A tryptophan set among charged helical residues is the landmark of this site on the target, a methylated-DNA-[protein]-cysteine S-methyltransferase DNA binding domain-containing protein from Planctomycetaceae. The binder is an antibody Fv with a heavy and a light chain.

Target sequence: MASTRAPAVAEVLWELKRADKLATYCNIATRAGFSAGANGRAMITCMKTIRRDWPHLQWWRAIRDDRTVLAGEHAEELEEWGATITPSEEDRVLVEFDEETKLMIWNEDGSQELANASDDDSEDNDEGGEEE

Starting Fv sequence: VH: EVQLVQSGAEVKKPGSSVKVSCKASGGTFNRAEISWVRQAPGQGLEWMGVILVLSGTTNYAQKFQGRVTITADESTSTAYMELSSLRSEDTAVYYCARKKEDSKGFFGMYYWGQGTLVTVSS VL: NFMLTQPHSVSESPGKTVTISCTRSSGSFKGKFVQWYQQRPGSAPTTVIYDYSKRPSGVPDRFSGSIDSSSNSASLTISGLKTEDEADYYCQSLDGFTDYVVFGGGTKLTVL

In silico complex, binder last:
Amino acid sequence: MASTRAPAVAEVLWELKRADKLATYCNIATRAGFSAGANGRAMITCMKTIRRDWPHLQWWRAIRDDRTVLAGEHAEELEEWGATITPSEEDRVLVEFDEETKLMIWNEDGSQELANASDDDSEDNDEGGEEE
Amino acid sequence: EVQLVQSGAEVKKPGSSVKVSCKASGGTFNRAEISWVRQAPGQGLEWMGVILVLSGTTNYAQKFQGRVTITADESTSTAYMELSSLRSEDTAVYYCARKKEDSKGFFGMYYWGQGTLVTVSS
Amino acid sequence: NFMLTQPHSVSESPGKTVTISCTRSSGSFKGKFVQWYQQRPGSAPTTVIYDYSKRPSGVPDRFSGSIDSSSNSASLTISGLKTEDEADYYCQSLDGFTDYVVFGGGTKLTVL
């Protein structure tokens, strides 16, 4: 199992590059066929292998589920890409970006969720006051 | 052991399309990276594009953008390459090839199909 | 974008060693992956080197691959040349920016 996780994550990162999107550790692990585990431990291990073995791959597209990354190189790549970086706790920064268009969400069957082709179906927009 | 078996030779007229199949056995097809490469008579290898079967995500060489479509069918473990608007210069042997699962090089070609000759003539 | 340049042909005697070069026109080969393919006349290519230096099962250990950062080239070395090694050889790498596969132009090896 461990020998196939990092290659699978690498393929997901390539998918993210083609879509020009970010994804959370939990969603990447699920896409790659495994659980990120408590505190994302399995994904942290995979990301170390990715950065060692595929240094040219855009590893920085993977972010923690709470939208934080370590300060330094990871934050710099995201800022260059267009995210807004603000300080958080300790050595972490908060990554702010247009999640509606730039956060990858996969369907249950593993396909990329596409934006609704018809914007005319958004009739209930005045009721969505919980997160805006 | 992974094996790739391609459809048989085809003779096509200019302006038509061809669809070559590549049936995989062995390995895990849903994790496959499958490239298509062609070789005109007396010429070198020319990469056309790749599909990652899991996502259906493709990348096509600029030369073939708009004319090539690469697809995969997980239920039959078969990849397809379709080339439209055929010209005489498209006469070539067409190969499918698959990456080794634990190889680090993206889109490398470890397992090769036997090739499919496509002849475009009037 | 870069190109991979190979000599058009090389020749050497049985029992000797030949090296086929594959030079990258821009950007560094350091830390990059390169594959080598052998193609005998009338046959499909077969892989003799992947991940710059690894041999597939069944490929003799007299085939070896390497990268030389100083000349920005990859090399396929075949020692103890045999007449069955007479073939065309192609190098291949990936352009990490465009994700395009790049082939060298091919080298015809003649074993005299």

Residues are numbered sequentially along each chain, without an antibody numbering scheme. Binder residues are marked heavy or light. All structures and effects described here come from computation, and none has been measured at the bench. Each design is made from, and compared with, the baseline, meaning the best design so far. The first baseline is the starting Fv, which cannot be placed reliably on the target.

Heavy K104->L, in CDR-H3, is predicted to be damaging. The change exchanges a long, positively charged side chain for a branched hydrocarbon. The charge may be useful against this acidic protein, but neither version has a dependable binding geometry in which to check that idea.

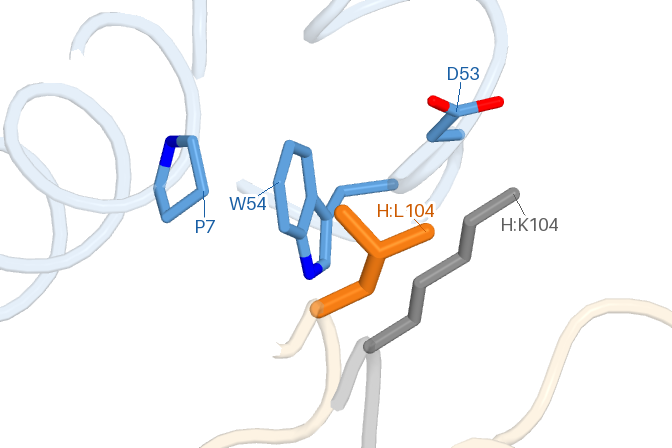
Heavy K104->L with target P7, D53 and W54, showing the old side chain in gray, the new one in orange and target residues in blue. In every panel, a dashed line is a polar contact in that particular model; the description keeps to bonds found in a majority of the models.

Heavy R31->E, in CDR-H1, gives a poorer predicted binder. Reversing the charge adds a carboxylate opposite a target that already has many. Repulsion is plausible, although the complex remains too uncertain to identify a repelling partner.

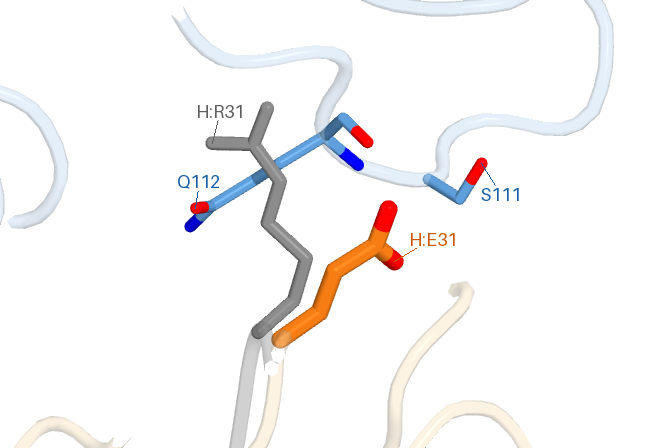
Heavy R31->E with target S111 and Q112, the old binder laid onto the new pose.

The change heavy K104->P is predicted to destabilize the complex. Proline restricts the CDR-H3 backbone and removes its amide hydrogen, and again no trustworthy contacts emerge. Since leucine and proline both fare worse here, the simplest inference is that lysine supplies something both lack, such as charge or reach.

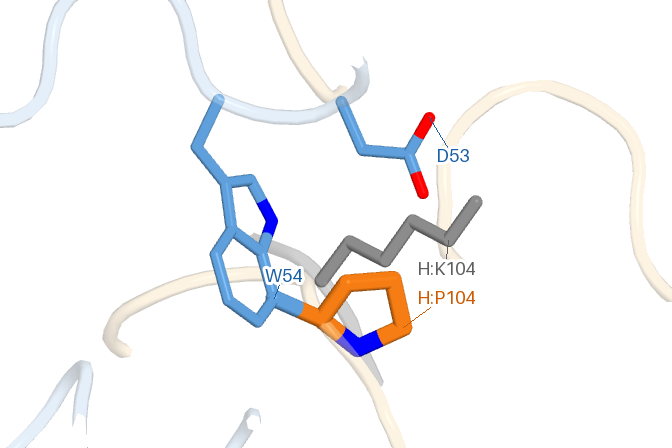
Heavy K104->P with target D53 and W54.

Heavy S55->R + heavy T57->Y + heavy E101->Q is a poorer predicted binder than the baseline. The design puts larger side chains into CDR-H2 and removes an acid from CDR-H3, yet the Fv still finds no definite orientation. No single change can be blamed, but a more positive net charge is evidently not enough.

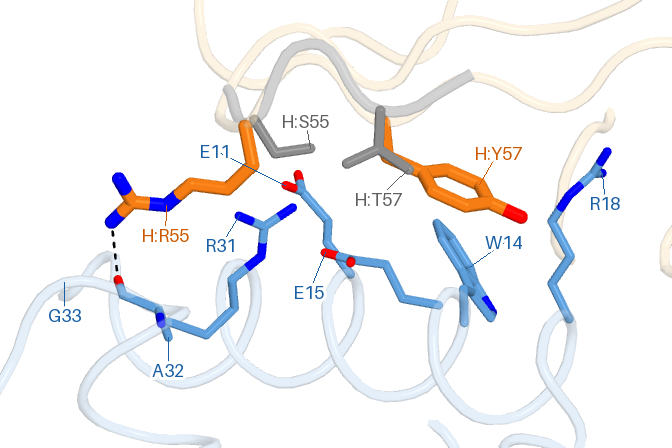
Heavy T57->Y and heavy S55->R with target residues including E11, W14, E15, R18 and R31, the old binder laid onto the new pose.

In CDR-L1, light F33->M is predicted to be damaging. Methionine keeps the position hydrophobic while replacing a flat ring with a flexible chain. With the interface unresolved before and after, contacts offer no explanation.

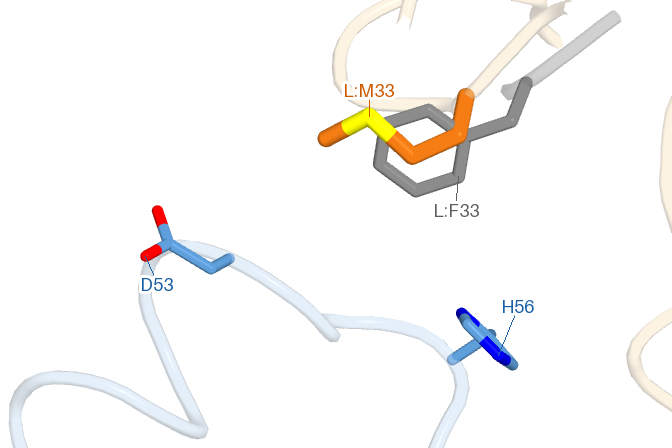
Light F33->M with target D53 and H56.

Heavy T57->L, in CDR-H2, is predicted to stabilize the complex greatly. The Fv now takes up a well-defined position, with heavy L57 lying against target W14 and E15. Threonine is short and partly polar, whereas leucine reaches farther and can cover both an indole ring and the methylene groups of a glutamate. That nonpolar fit probably anchors the loop to the helix. This design becomes the baseline.

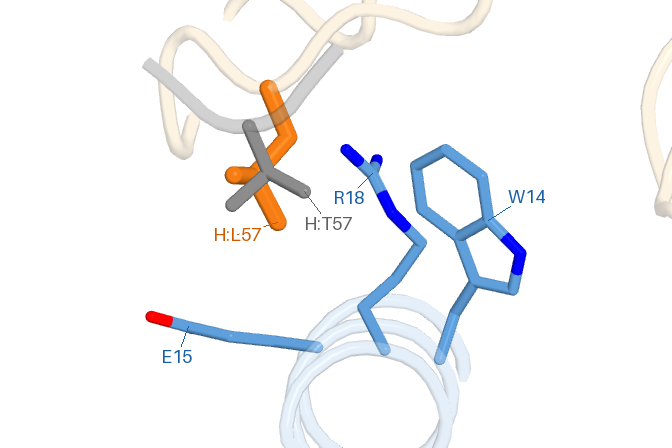
Heavy T57->L with target W14, E15 and R18.

Heavy L57->G yields a far poorer predicted binder. The side chain that rested on target W14 and E15 is gone, and the defined binding mode goes with it. Glycine may also loosen the loop, but threonine could not hold the complex in place either, which points to leucine's packing as the important feature. Heavy L57 stays.

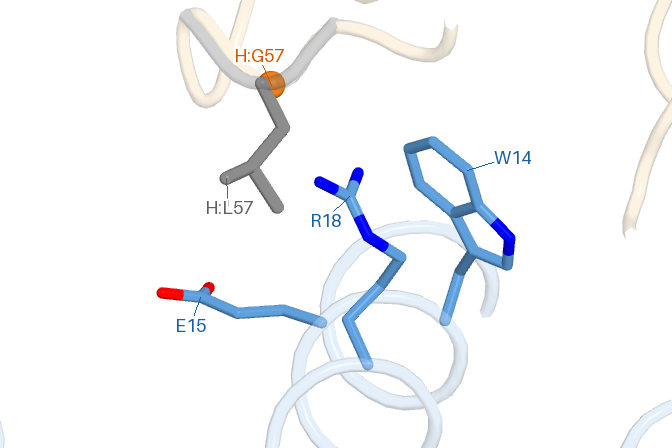
Heavy L57->G with target W14, E15 and R18, the variant laid onto the earlier design's pose.

The combination heavy F106->L + light F33->Y + light F97->S is predicted to be advantageous. In CDR-H3, heavy F106 lay against target A10, E11, W14, W54 and L57, while the smaller leucine keeps only target L57. Light F33 rested on target P55 and H56. Tyrosine, with its added hydroxyl, instead meets target D53 and hydrogen bonds to its backbone. In CDR-L3, the backbone of light F97 bonded to target K17, whereas serine makes no lasting contact.

The whole Fv also shifts. Heavy R31 leaves target T4 and hydrogen bonds to the backbone of target R31, heavy L54 settles against that same arginine, and heavy E33 comes up against target E11. Heavy G105 loses a backbone hydrogen bond to target W54. The benefit may lie in this overall reseating and cannot be assigned to any one change. All three are carried into the new baseline.

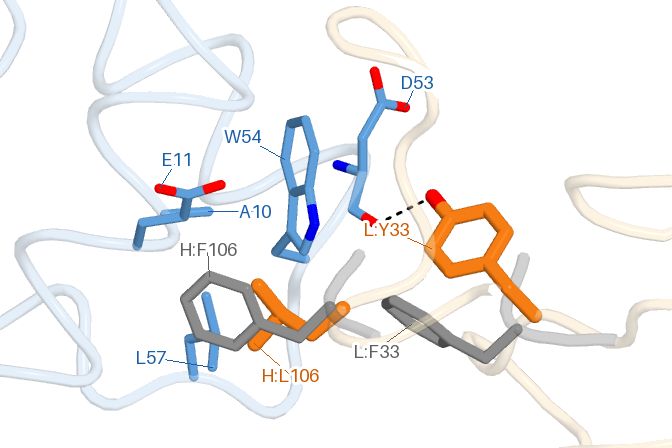
Heavy F106->L and light F33->Y with target A10, E11, D53, W54 and L57, the old binder laid onto the new pose.

Heavy R31->Y is predicted to destabilize the complex. The arginine bonded to the backbone of target R31 and lay against target A32, but tyrosine only grazes target E11, A32 and G33. Heavy L54 also loses its contact with target R31, though light K32 gains one with target H56. A flexible hydrogen bond donor seems to suit this helix end better than a rigid ring does.

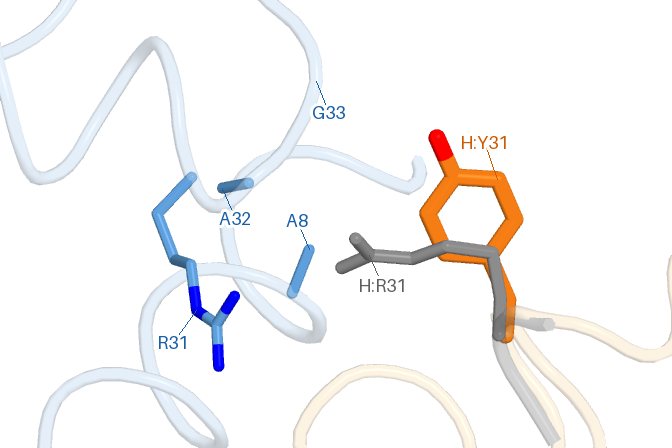
Heavy R31->Y with target A8, R31, A32 and G33.

With heavy L52->F, in CDR-H2, the Fv is a poorer predicted binder. Both side chains sit against target E11 and W14. The design even gains a salt bridge from heavy K99 to target E11 and a contact from light K32 to target H56, so the contacts do not account for the result. The larger ring may simply fit less comfortably.

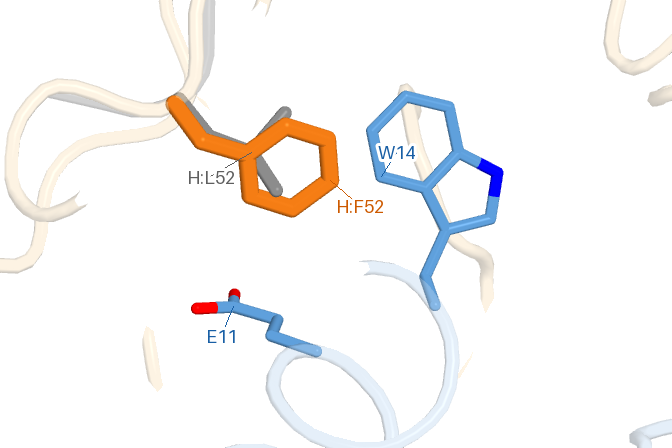
Heavy L52->F with target E11 and W14.

Heavy L52->D + heavy D102->Q + heavy F107->M is predicted to be severely damaging. In the baseline, heavy L52 lies against target E11 and W14, heavy F107 also meets W14, and heavy D102 brushes the target's N-terminal segment. Afterward, the Fv has no reliable placement. An acid beside target E11 and the loss of a ring beside W14 are both plausible causes, but this design cannot separate the effects of its changes.

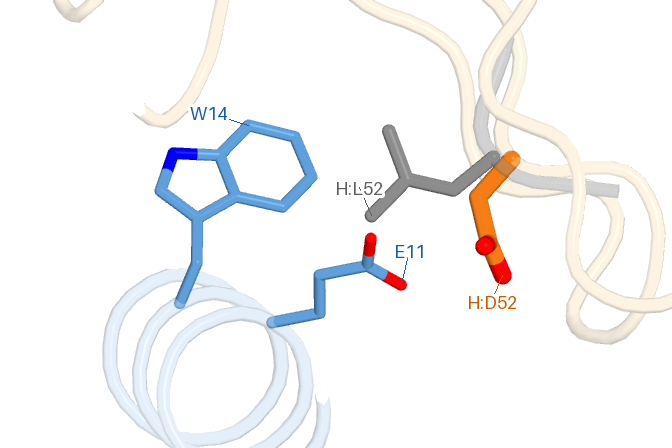
Heavy L52->D with target E11 and W14, the variant laid onto the earlier design's pose.

At the base of CDR-H3, heavy K99->L is predicted to destabilize the complex greatly. The lysine only skims target P7 in the baseline, yet without it the binding mode dissolves. So faint a contact cannot explain so large an effect. The positive charge may offset the closely spaced acids heavy E33 and target E11, or the lysine may support the shape of its loop.

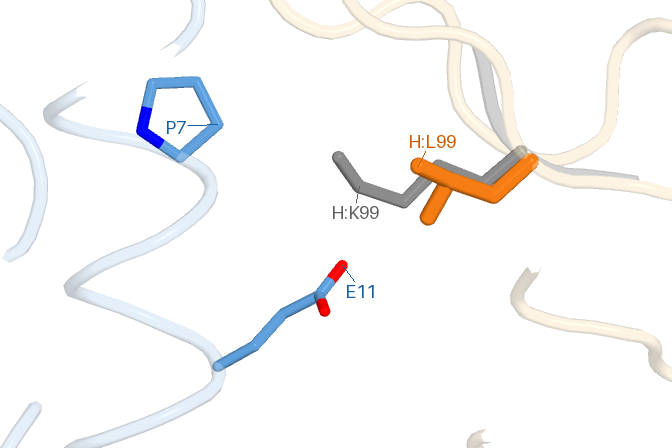
Heavy K99->L with target P7 and E11, the variant laid onto the earlier design's pose.

Heavy N30->F, in CDR-H1, makes a poorer predicted binder. Neither residue keeps up a contact with the target, so the interface reveals no cause. In general, a hydrophobic ring brings little benefit without a partner to bury it.

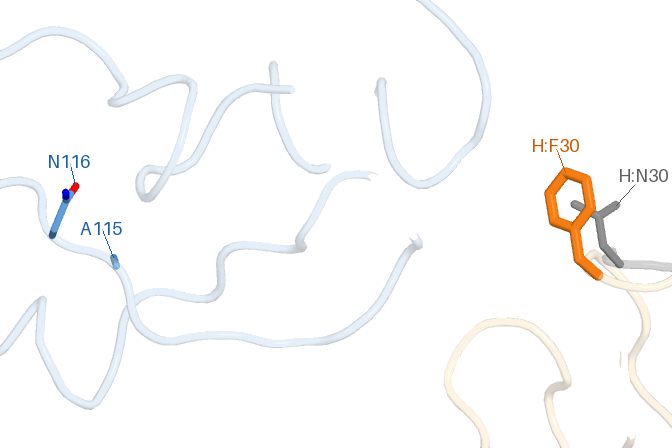
Heavy N30->F with target A115 and N116.

The CDR-H2 change heavy L54->R is predicted to be damaging. Leucine lay along target R31. The new arginine hydrogen bonds to that residue's backbone, but it also brings like charges together, and heavy R31 loses its own bond to the same backbone. The design appears to trade one donor for another while adding repulsion.

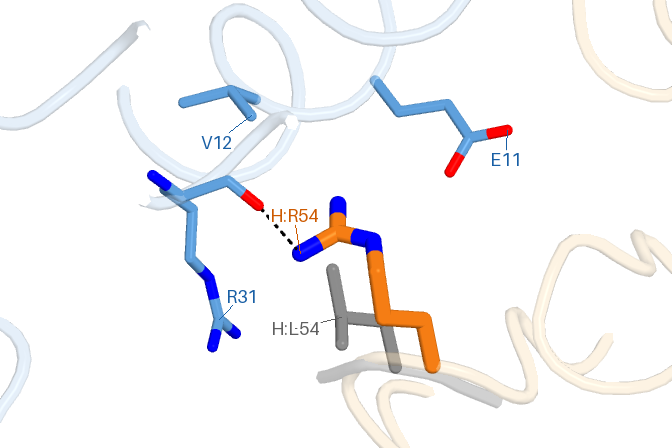
Heavy L54->R with target E11, V12 and R31.

Heavy D102->L, in CDR-H3, is predicted to destabilize the complex. Aspartate lightly touches target A2, S3, T4 and P7, while leucine brushes only T4 and P7. Heavy L52 also loses its contact with target E11. The target's N-terminal segment apparently offers no pocket to reward the added hydrocarbon.

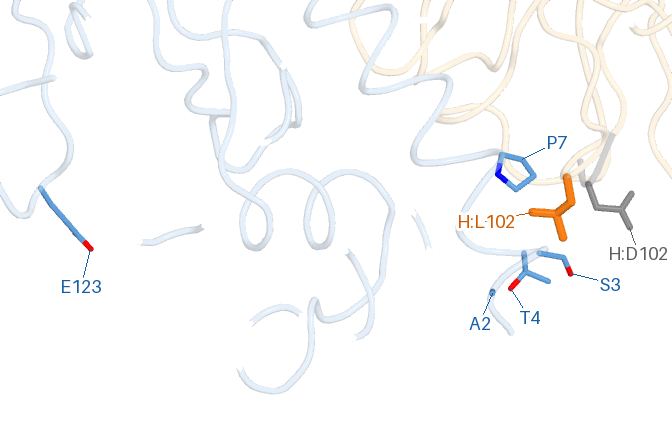
Heavy D102->L with target A2, S3, T4, P7 and E123.

Heavy E33->V, in CDR-H1, gives a far better predicted binder. The glutamate pressed against target E11, placing negative charges side by side. Valine scarcely reaches E11, which now forms a salt bridge with heavy K99. The likely explanation is that an attraction has replaced a repulsion. Elsewhere, light K30 and K32 gain contacts with target P55 and H56, respectively, while light Y33 loses its packing against target D53 and light D99 its packing against target W14. This design becomes the baseline.

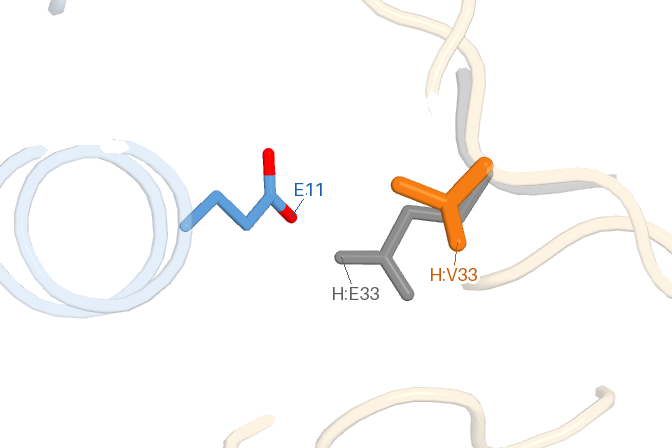
Heavy E33->V with target E11.

At the same position, heavy V33->N is predicted to be damaging. Asparagine hydrogen bonds to target E11, which valine hardly touched, but the salt bridge from heavy K99 disappears. Light Y33 also takes over from light K32 at target H56, adding a hydrogen bond there. Taken together, glutamate, valine and asparagine suggest that this position serves best when it leaves target E11 to the lysine.

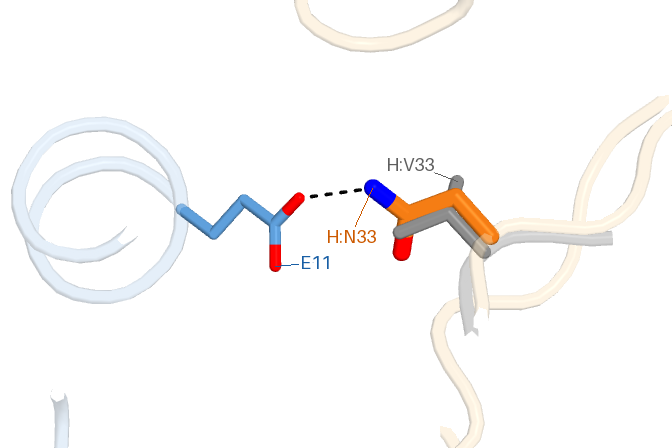
Heavy V33->N with target E11.

The best design overall carries heavy E33->V + heavy T57->L + heavy F106->L + light F33->Y + light F97->S, and it is a far better predicted binder than the starting Fv, with a confidently modelled interface.

Final Fv sequence: VH: EVQLVQSGAEVKKPGSSVKVSCKASGGTFNRAVISWVRQAPGQGLEWMGVILVLSGLTNYAQKFQGRVTITADESTSTAYMELSSLRSEDTAVYYCARKKEDSKGLFGMYYWGQGTLVTVSS VL: NFMLTQPHSVSESPGKTVTISCTRSSGSFKGKYVQWYQQRPGSAPTTVIYDYSKRPSGVPDRFSGSIDSSSNSASLTISGLKTEDEADYYCQSLDGSTDYVVFGGGTKLTVL

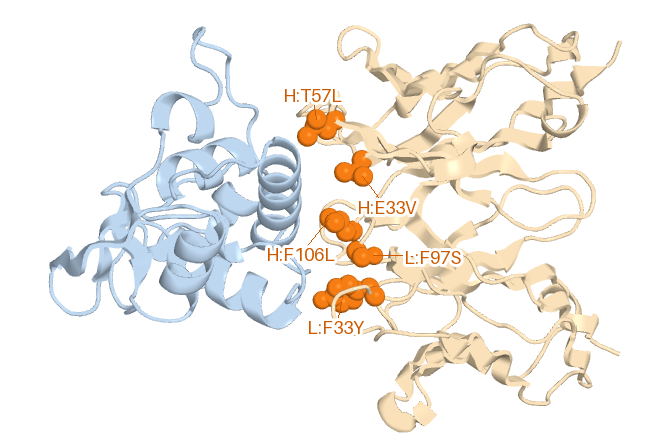
The whole final complex, with the target in pale blue, the binder in pale orange and side chains that differ from the start as orange spheres.

The predictions favor a binder that surrounds target W14 with well-fitted, mostly nonpolar side chains. In the final complex, heavy L52, L57, N59, L106 and F107 all lie against it, while light D99 hydrogen bonds to it and forms a salt bridge with target K17. Leucine at heavy 57, which also meets target E15 and R18, has the clearest support, and leucine is preferred to phenylalanine at heavy 52. At target E11, the favored arrangement is a lysine at heavy 99 for the salt bridge and a small nonpolar residue at heavy 33.

At the edges, the predictions favor heavy R31 bonding to the backbone of target R31, with heavy L54 packed alongside. Target D53 and W54 are held by heavy K104, which supplies a salt bridge to D53, and by light Y33, although the tyrosine was never tested alone. They disfavor an acid or a competing polar group beside target E11, a positive charge at heavy 54, the loss of packing around target W14, and new hydrophobic side chains at heavy 30 or 102, where there is little to pack against.